# Designing a minibinder for a MerR family transcriptional regulator

The binder covers a mostly helical surface of a MerR family transcriptional regulator from Alphaproteobacteria, where hydrophobic side chains lie between charged ones. All structures and binding outcomes here come from computation, not measurement.

Target sequence, possibly a single domain of the protein: MQITAVTALFADLPEGELRAWIARGWIRPEPAAQEIAREVVASEGQEWEFEEIDIARVRLVYDLRRAMEIQEDTVPLVLSLLDQVYALRGELRSVLRAIDAQPAPVRESIRALLRR

Starting binder, 68 residues: SLAGRVERSYEVAARDLKGDEEAIAVLREAYERARRAVERGDDEKANEFLLVMLILYLNGVLNYLEQN

This is the structural model for those sequences.
């Protein structure tokens, strides 16, 4: 999805503001394939390819800034903490799946140790 | 605008908690307390309940991302 289509999903979200969020690293979409061949340092004039995850992050930043009025300087802190929690929960799921793949005696031994 | 912030915070948090009745009940309680605090001019207490709503909102976002 292109940046113009993304901005149309949100009330009062100018393209320039969304490009500023990209420049700050709050939103990290992939460059469009044709734009990769050019050296691009800033978001101005750059074309981006927004995936569902990128659009979800745009919605997150939009909700924080417009609905909840989280201060601009606080947004990167919230995003960083959220990203860390997401990664940790993902790692925990991987560990739990590995435990579930073990024979029942091993699973029960692990569970008994965790209850301590 | 604190009253508007309370209303909008509730709306976005409730959107993402659809189907989780326990979380919605906690969110509604925080909203009612924030709204009453705004009405009596207790901005500090209103901000405390806004933080509760933010936490519930972020938990909803995490659950969505983990399913998709």
């Amino acid at each position: 999805m292109q940046i113009t289509a993304v901005t149309a999903l949100f009330a009062d979200l100018p393209e320039g503001e969304l490009r500023a969020w990209i420049a700050r690293g709050w939103i990290r979409p992939e460059p469009a394939a044709q734009e990769i061949a050019r050296e691009v340092v800033a978001s101005e004039g750059q074309e981006w390819e927004f995936e569902e995850i990128d659009i979800a992050r745009v919605r997150l930043v939009y909700d924080l800034r417009r609905a909840m009025e989280i201060q601009e300087d606080t947004v990167p802190l919230v995003l960083s903490l959220l990203d860390q929690v997401y990664a940790l929960r993902g790692e925990l799921r991987s560990v739990l799946r590995a435990i579930d793949a073990q024979p029942a005696p091993v699973r029960e031994s692990i569970r008994a140790l965790l209850r301590r | 605008s604190l009253a508007g912030r309370v209303e909008r915070s509730y709306e976005v948090a409730a959107r993402d908690l659809k189907g989780d009745e326990e979380a919605i009940a906690v969110l509604r309680e925080a909203y009612e307390r924030a709204r009453r605090a705004v009405e009596r001019g207790d901005d500090e207490k209103a901000n405390e309940f806004l933080l509760v709503m933010l936490i519930l909102y972020l938990n909803g976002v995490l659950n969505y991302l983990e399913q998709n």

The binder's first helix lies against the target's Asp63, Ala67, Met68 and Glu69. Its third helix runs from Met68 across Leu60, Val78, Leu82 and Val85 to Tyr86, Arg89 and Arg93. Every mutation is in the binder, and each variant is built from and compared with the best design so far.

## Variant 1

What is the effect of isoleucine in place of Leu62 and methionine in place of Leu65?

Prediction: The effect is negative. On the third helix, Leu62 packs against the target's Leu82, Val85, Tyr86 and Arg89. Isoleucine, which branches closer to the backbone, loses Tyr86, while Met65 still touches that ring as Leu65 does. The altered fit at 62 may be the cost, though the mutations are not tested separately.

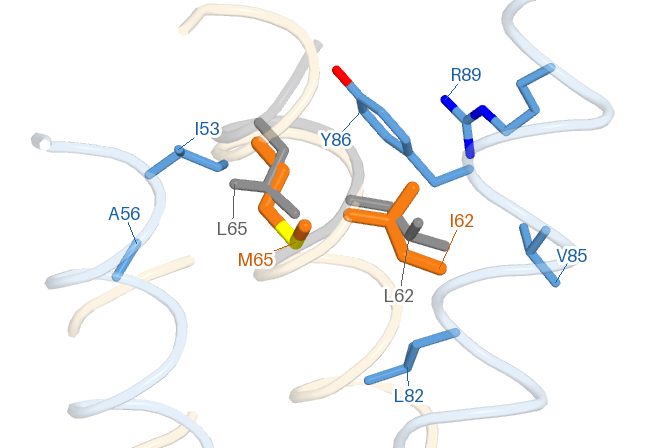
Isoleucine and methionine (orange) in place of Leu62 and Leu65 (gray), with target residues (blue) including Leu82, Val85 and Tyr86. Only one of the repeated predictions is pictured each time, with dashes for its possible hydrogen bonds; the text counts only contacts that most of the models share.

## Variant 2

How does the binder fare with isoleucine in place of Leu54 and tyrosine in place of Leu58?

Prediction: It is a far poorer predicted binder, with no reliable placement on the target. Leu54 normally rests on the target's Met68, and Leu58 on Val78 and Leu82. A large ring with a hydroxyl may fit this greasy patch badly, but the reshaped side chain at 54 could also contribute.

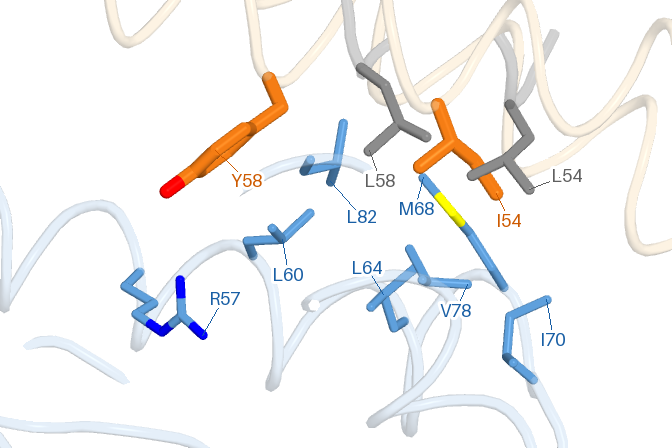
Isoleucine and tyrosine in place of Leu54 and Leu58, with target residues including Met68, Val78 and Leu82.

## Variant 3

What follows from alanine in place of Tyr57 and arginine in place of Leu65?

Prediction: The pair is strongly deleterious, leaving the binding arrangement uncertain. Tyr57 packs against the target's Leu60, Asp63 and Met68 and hydrogen-bonds to Asp63, a role alanine is too small to fill. Arginine also puts a charge where leucine meets the target's Tyr86. Either change could be responsible.

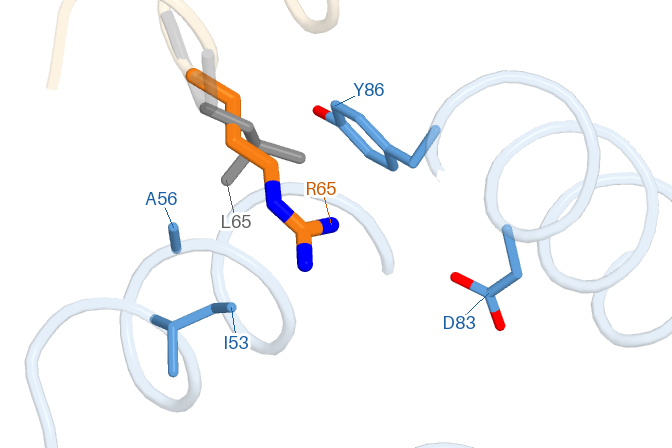
Arginine in place of Leu65, with the target's Ile53, Ala56, Asp83 and Tyr86.

## Variant 4

Does anything change with threonine in place of Ser1 and glutamine in place of Glu66?

Prediction: This variant comes out behind. Ser1 only grazes the target's Glu69, and threonine makes no lasting contact. Near the end of the third helix, Glu66 forms salt bridges with the target's Arg89 and Arg93. Neutral glutamine packs against Tyr86 and Arg89 but gives up those bridges, the likelier source of the decline.

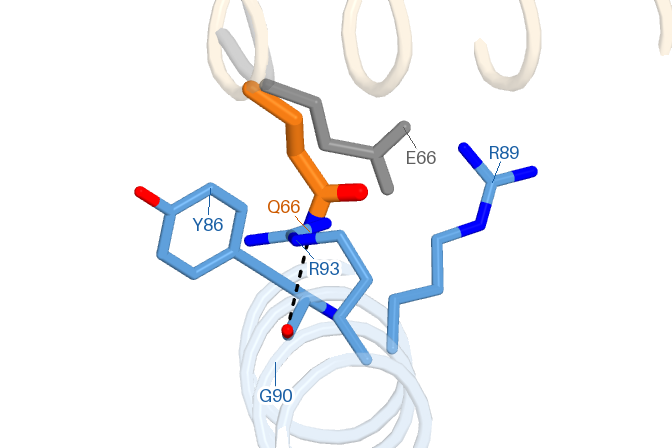
Glutamine in place of Glu66, with the target's Tyr86, Arg89 and Arg93.

## Variant 5

What happens with glutamine in place of Arg15 and glycine in place of Leu62?

Prediction: The variant underperforms badly in silico and has no dependable docked position. Glutamine cannot reproduce the salt bridge from Arg15, on the first helix, to the target's Asp63. Glycine removes the side chain covering the target's Leu82 and Val85 and tends to destabilize helices, so both ends of the interface may suffer.

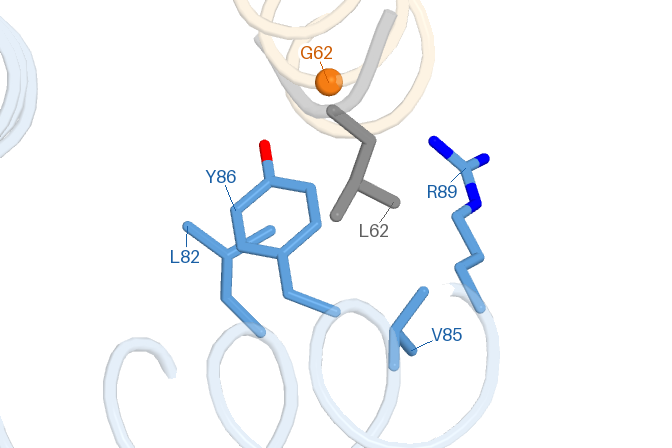
Glycine in place of Leu62, with the target's Leu82, Val85, Tyr86 and Arg89.

## Variant 6

How do glutamate in place of Arg36 and histidine in place of Asn47 affect the design?

Prediction: The effect is positive, and this becomes the best design so far. Neither position, on the second and third helices respectively, touches the target steadily before or after. Elsewhere, the binder's Ser9 gains packing on the target's Met68, while its Arg8 loses a hydrogen bond to the backbone of Ala67. These shifts do not clearly explain the gain.

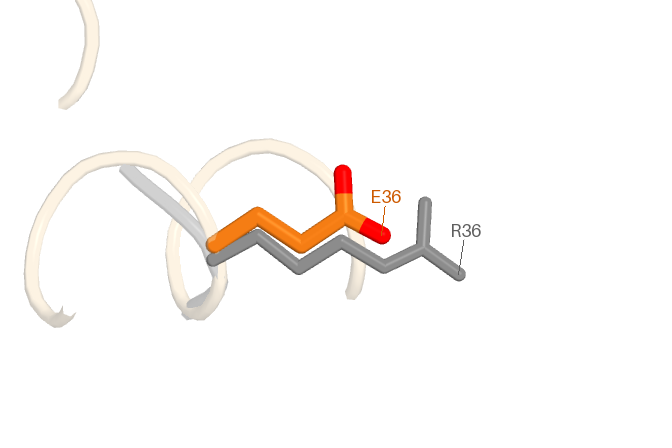
Glutamate in place of Arg36, with no target residue near enough to draw.

## Variant 7

What comes of methionine in place of Tyr57 and arginine in place of Glu66?

Prediction: The result is a poorer predicted binder. Met57 keeps contact with the target's Met68 but loses Leu60 and Asp63, including the hydrogen bond. Arg66 trades the salt bridges for a positive charge beside the target's Arg93. Both changes plausibly hurt.

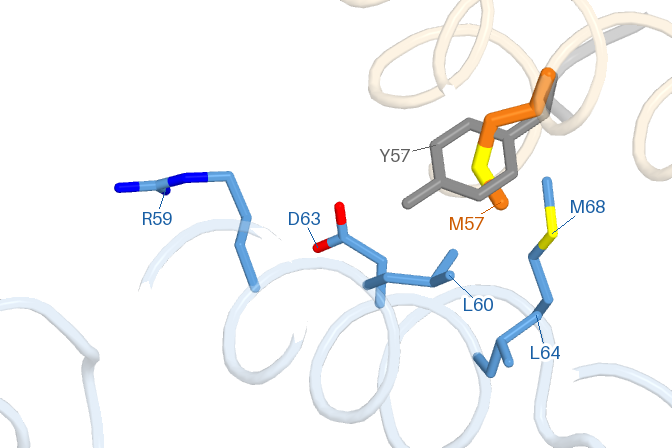
Methionine in place of Tyr57, with target residues including Leu60, Asp63 and Met68.

## Variant 8

How does lysine in place of both Arg5 and Arg15 compare?

Prediction: It underperforms in silico. Arg5 packs on the target's Met68 and Glu69 and hydrogen-bonds to the Met68 backbone, whereas Lys5 keeps only the Glu69 contact. Lys15 loses the bridge to the target's Asp63 yet stays near the like-charged Arg59. Although the binder's Arg8 regains its bond to Ala67, the result suggests that arginine's reach and broad hydrogen-bonding tip matter beyond its charge.

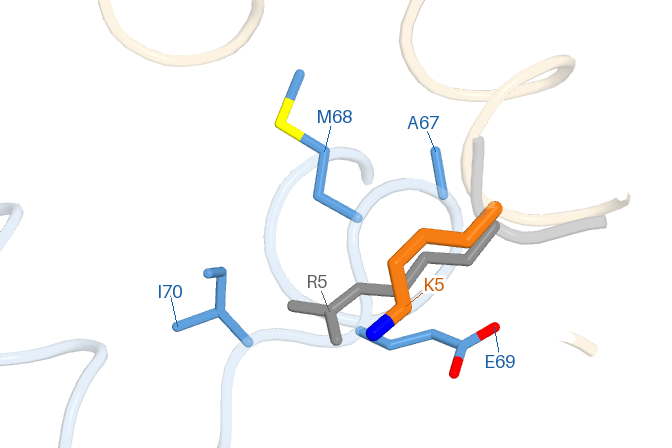
Lysine in place of Arg5, with the target's Ala67, Met68, Glu69 and Ile70.

## Variant 9

What is expected from valine in place of Arg15 and histidine in place of Leu62?

Prediction: The effect is strongly negative, and no convincing complex emerges. Valine cannot form a salt bridge with the target's Asp63, and histidine brings a polar ring to the hydrophobic Leu82 and Val85. As in variant 5, the two positions change together, so their costs cannot be separated.

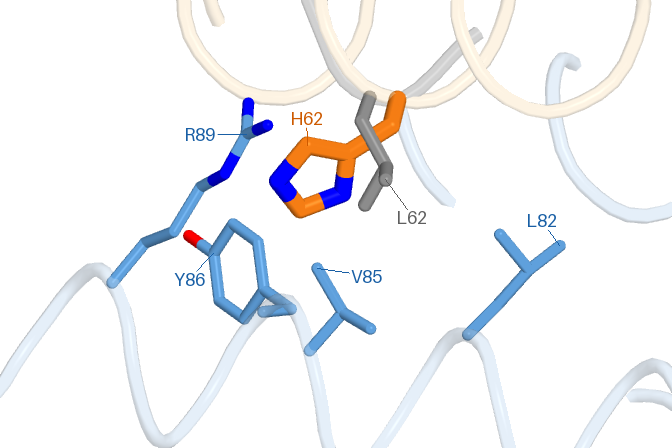
Histidine in place of Leu62, with the target's Leu82, Val85, Tyr86 and Arg89.

## Variant 10

What do alanine in place of Val12 and asparagine in place of His47 do?

Prediction: Together they are neutral, and neither is kept. Val12, on the first helix, packs against the target's Asp63, Ala67 and Met68, which the smaller alanine only brushes. The binder's Ser9 also loses Met68, and position 47 remains out of steady contact. Valine's packing seems dispensable, unless the change at 47 offsets its loss.

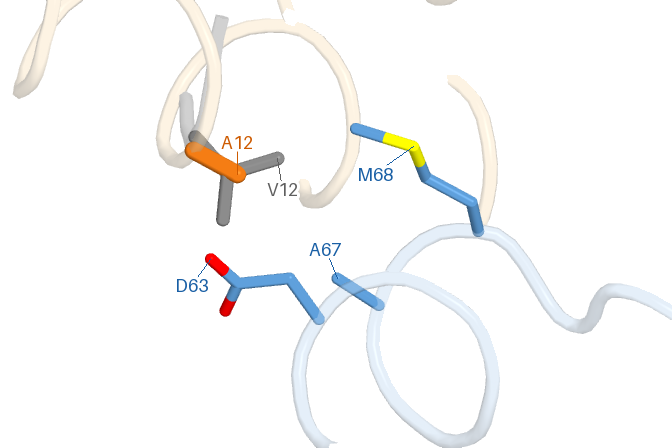
Alanine in place of Val12, with the target's Asp63, Ala67 and Met68.

## Variant 11

Where does the design stand with phenylalanine in place of Leu58 and valine in place of Glu66?

Prediction: It comes out far behind, without a trustworthy binding position. Phenylalanine is hydrophobic like leucine, but its rigid ring may crowd the target's Val78 and Leu82. Valine, meanwhile, offers no charge to the target's Arg89 and Arg93.

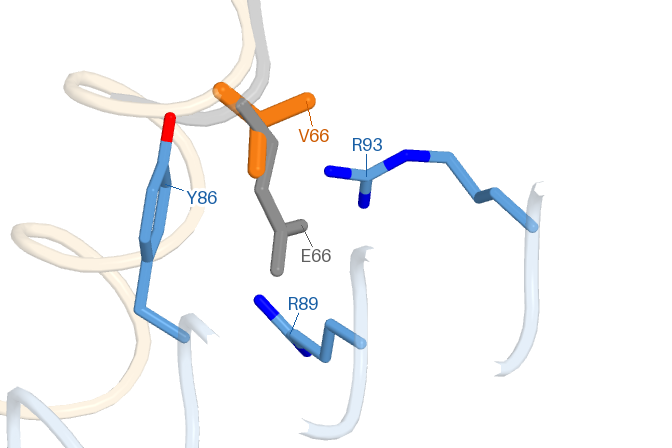
Valine in place of Glu66, with the target's Tyr86, Arg89 and Arg93.

## Variant 12

What results from tyrosine in place of Leu58 and phenylalanine in place of Asn63?

Prediction: The combination is highly deleterious, and its placement on the target is unresolved. Phenylalanine cannot make the hydrogen bond that the binder's Asn63 forms with the target's Arg89. Every variant with a ring at 58 fares very poorly, which suggests limited room by the target's Val78 and Leu82, although each carries a second mutation.

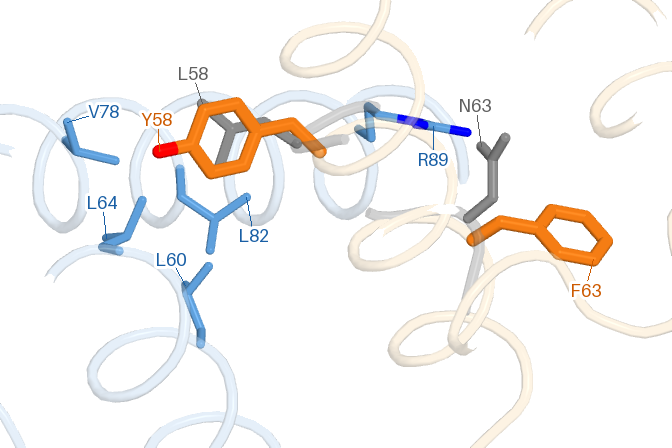
Tyrosine and phenylalanine in place of Leu58 and Asn63, with target residues including Val78, Leu82 and Arg89.

## Variant 13

What is the effect of tryptophan in place of Glu66?

Prediction: It makes a poorer predicted binder. Trp66 packs against the target's Arg89 and Arg93, with a backbone hydrogen bond to Arg93, but the salt bridges and Tyr86 contact disappear. The binder's Ser9 also loses Met68. This lone mutation shows that glutamate is preferred to the large ring, probably for its charge.

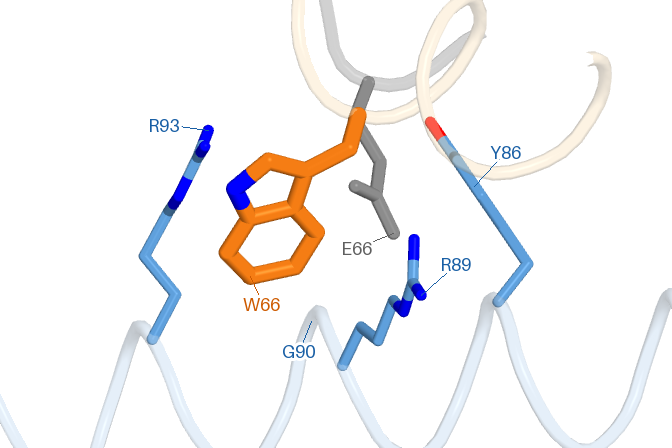
Tryptophan in place of Glu66, with the target's Tyr86, Arg89 and Arg93.

## Variant 14

How does tyrosine in place of both Arg8 and Ser9 fare?

Prediction: It underperforms by a wide margin. Tyr8 still packs on the target's Ala67 but lacks the salt bridge to Glu69. Tyr9 packs on the target's Met68 and hydrogen-bonds to its backbone, while the binder's Arg5 loses those same contacts and Val12 loses Ala67. The rings appear to disrupt more than they add.

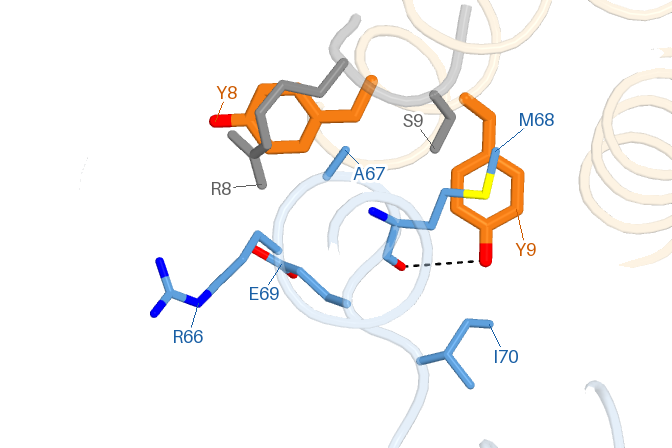
Tyrosines in place of Arg8 and Ser9, with target residues including Ala67, Met68 and Glu69.

## Variant 15

What follows from histidine in place of Tyr57 and methionine in place of Leu65?

Prediction: The effect is negative. His57 retains only the target's Met68, losing Leu60 and Asp63. Met65 reaches beyond Tyr86 to the target's Ile53, Ala56, Arg57 and Leu82. The binder's Leu58 and Val61 also pick up Leu60, and Arg8 bonds to Ala67 again. These additions apparently cannot make up for the tyrosine.

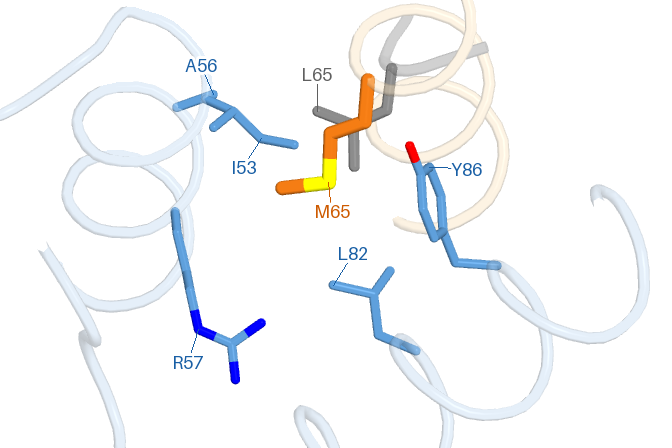
Methionine in place of Leu65, with the target's Ile53, Ala56, Arg57, Leu82 and Tyr86.

## Variant 16

How do valine in place of Arg5 and aspartate in place of Glu66 compare?

Prediction: They come out behind. Val5 packs on the target's Met68 and Glu69 without the backbone hydrogen bond. The shorter Asp66 keeps the salt bridges but loses packing on the target's Tyr86 and Arg93. Elsewhere in the binder, Arg8 regains its Ala67 bond, Ser9 loses Met68, and Asn59 loses a hydrogen bond to Arg89. Length may matter at 66, though position 5 could account for the decline.

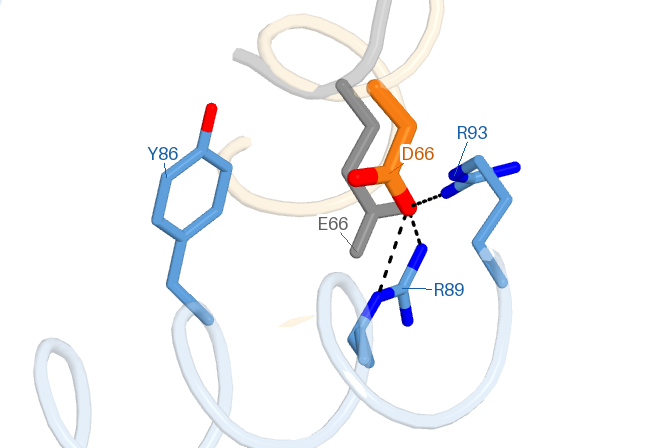
Aspartate in place of Glu66, with the target's Tyr86, Arg89 and Arg93.

## Variant 17

What happens with alanine in place of Val12 and asparagine in place of Gln67?

Prediction: This variant outperforms the best design so far and replaces it. As in variant 10, Ala12 only skims the target's Asp63, Ala67 and Met68, and the binder's Ser9 loses Met68. Position 67, at the end of the third helix, has no steady contact either way. The contacts do not explain the gain, and neither mutation is tested alone.

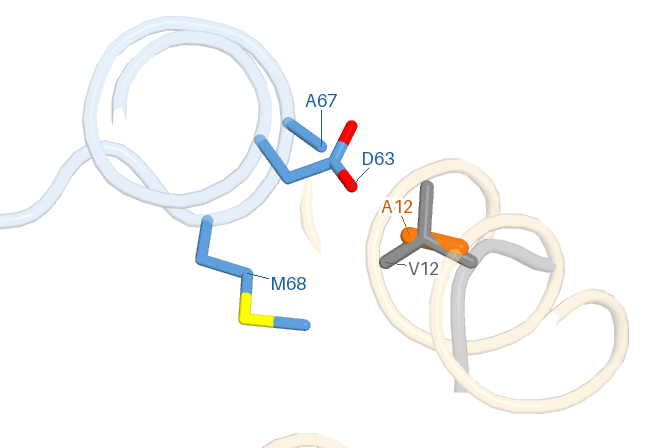
Alanine in place of Val12, beside the target's Asp63, Ala67 and Met68.

## Variant 18

What does glutamate in place of Asp16 do?

Prediction: It is beneficial and is carried forward. Both side chains sit near the target's like-charged Asp63, so the contacts offer no explanation. Glutamate generally suits helices better than aspartate and might steady the binder's first helix.

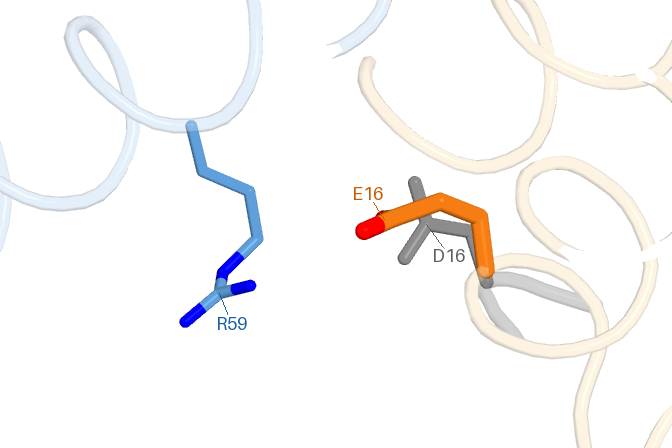
Glutamate in place of Asp16, with the target's Arg59.

## Variant 19

What comes of valine in place of both Ala46 and Ile55?

Prediction: The effect is neutral, and the mutations are not kept. Both positions lie on the third helix without steady target contact before or after, which fits the lack of change.

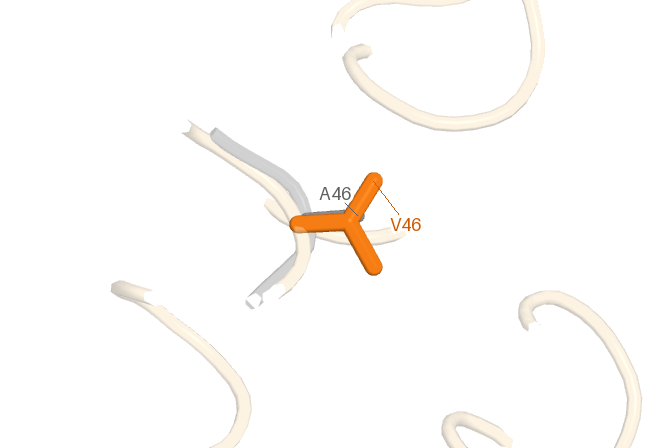
Valine in place of Ala46, with no target residue near enough to draw.

## The resulting design

The best design overall is variant 18, a far better predicted binder than the start, with a confidently modelled interface. It carries alanine in place of Val12, glutamate in place of Asp16 and Arg36, histidine in place of Asn47, and asparagine in place of Gln67.

Final sequence: SLAGRVERSYEAAARELKGDEEAIAVLREAYERAREAVERGDDEKAHEFLLVMLILYLNGVLNYLENN

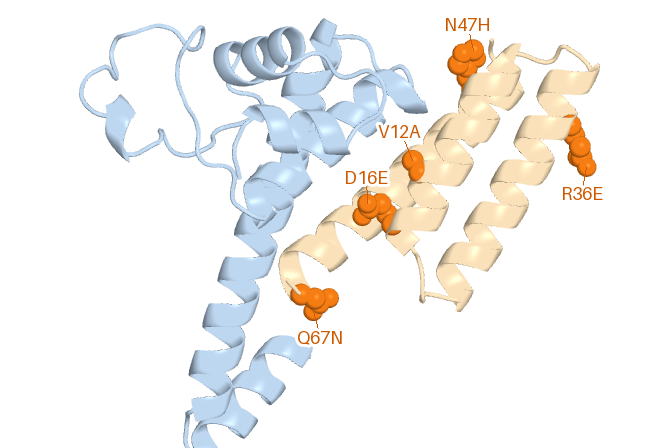
The final complex, with the target in pale blue, the binder in pale orange and side chains that differ from the start as orange spheres.

## What this target wants

The predictions favor a hydrophobic center on the binder's third helix: leucines at 54, 58, 62 and 65, covering the target's Met68, Val78, Leu82, Val85 and Tyr86. Tyrosine at 57 both packs and hydrogen-bonds to the target's Asp63, and the final design's Tyr64 adds contact with Ala56.

At the edges, they favor glutamate at 66, facing the target's Arg89 and Arg93, and arginines at 5, 8 and 15, engaging the Met68 backbone, Glu69 and Asp63 respectively. The improvements leave all these residues in place and change only peripheral or non-contacting positions.

The predictions argue against rings at 58, glycine or histidine at 62, smaller side chains at 57, tyrosines at 8 and 9 together, and losing the acid at 66. Most of this evidence comes from paired mutations, so the case against any single substitution is tentative.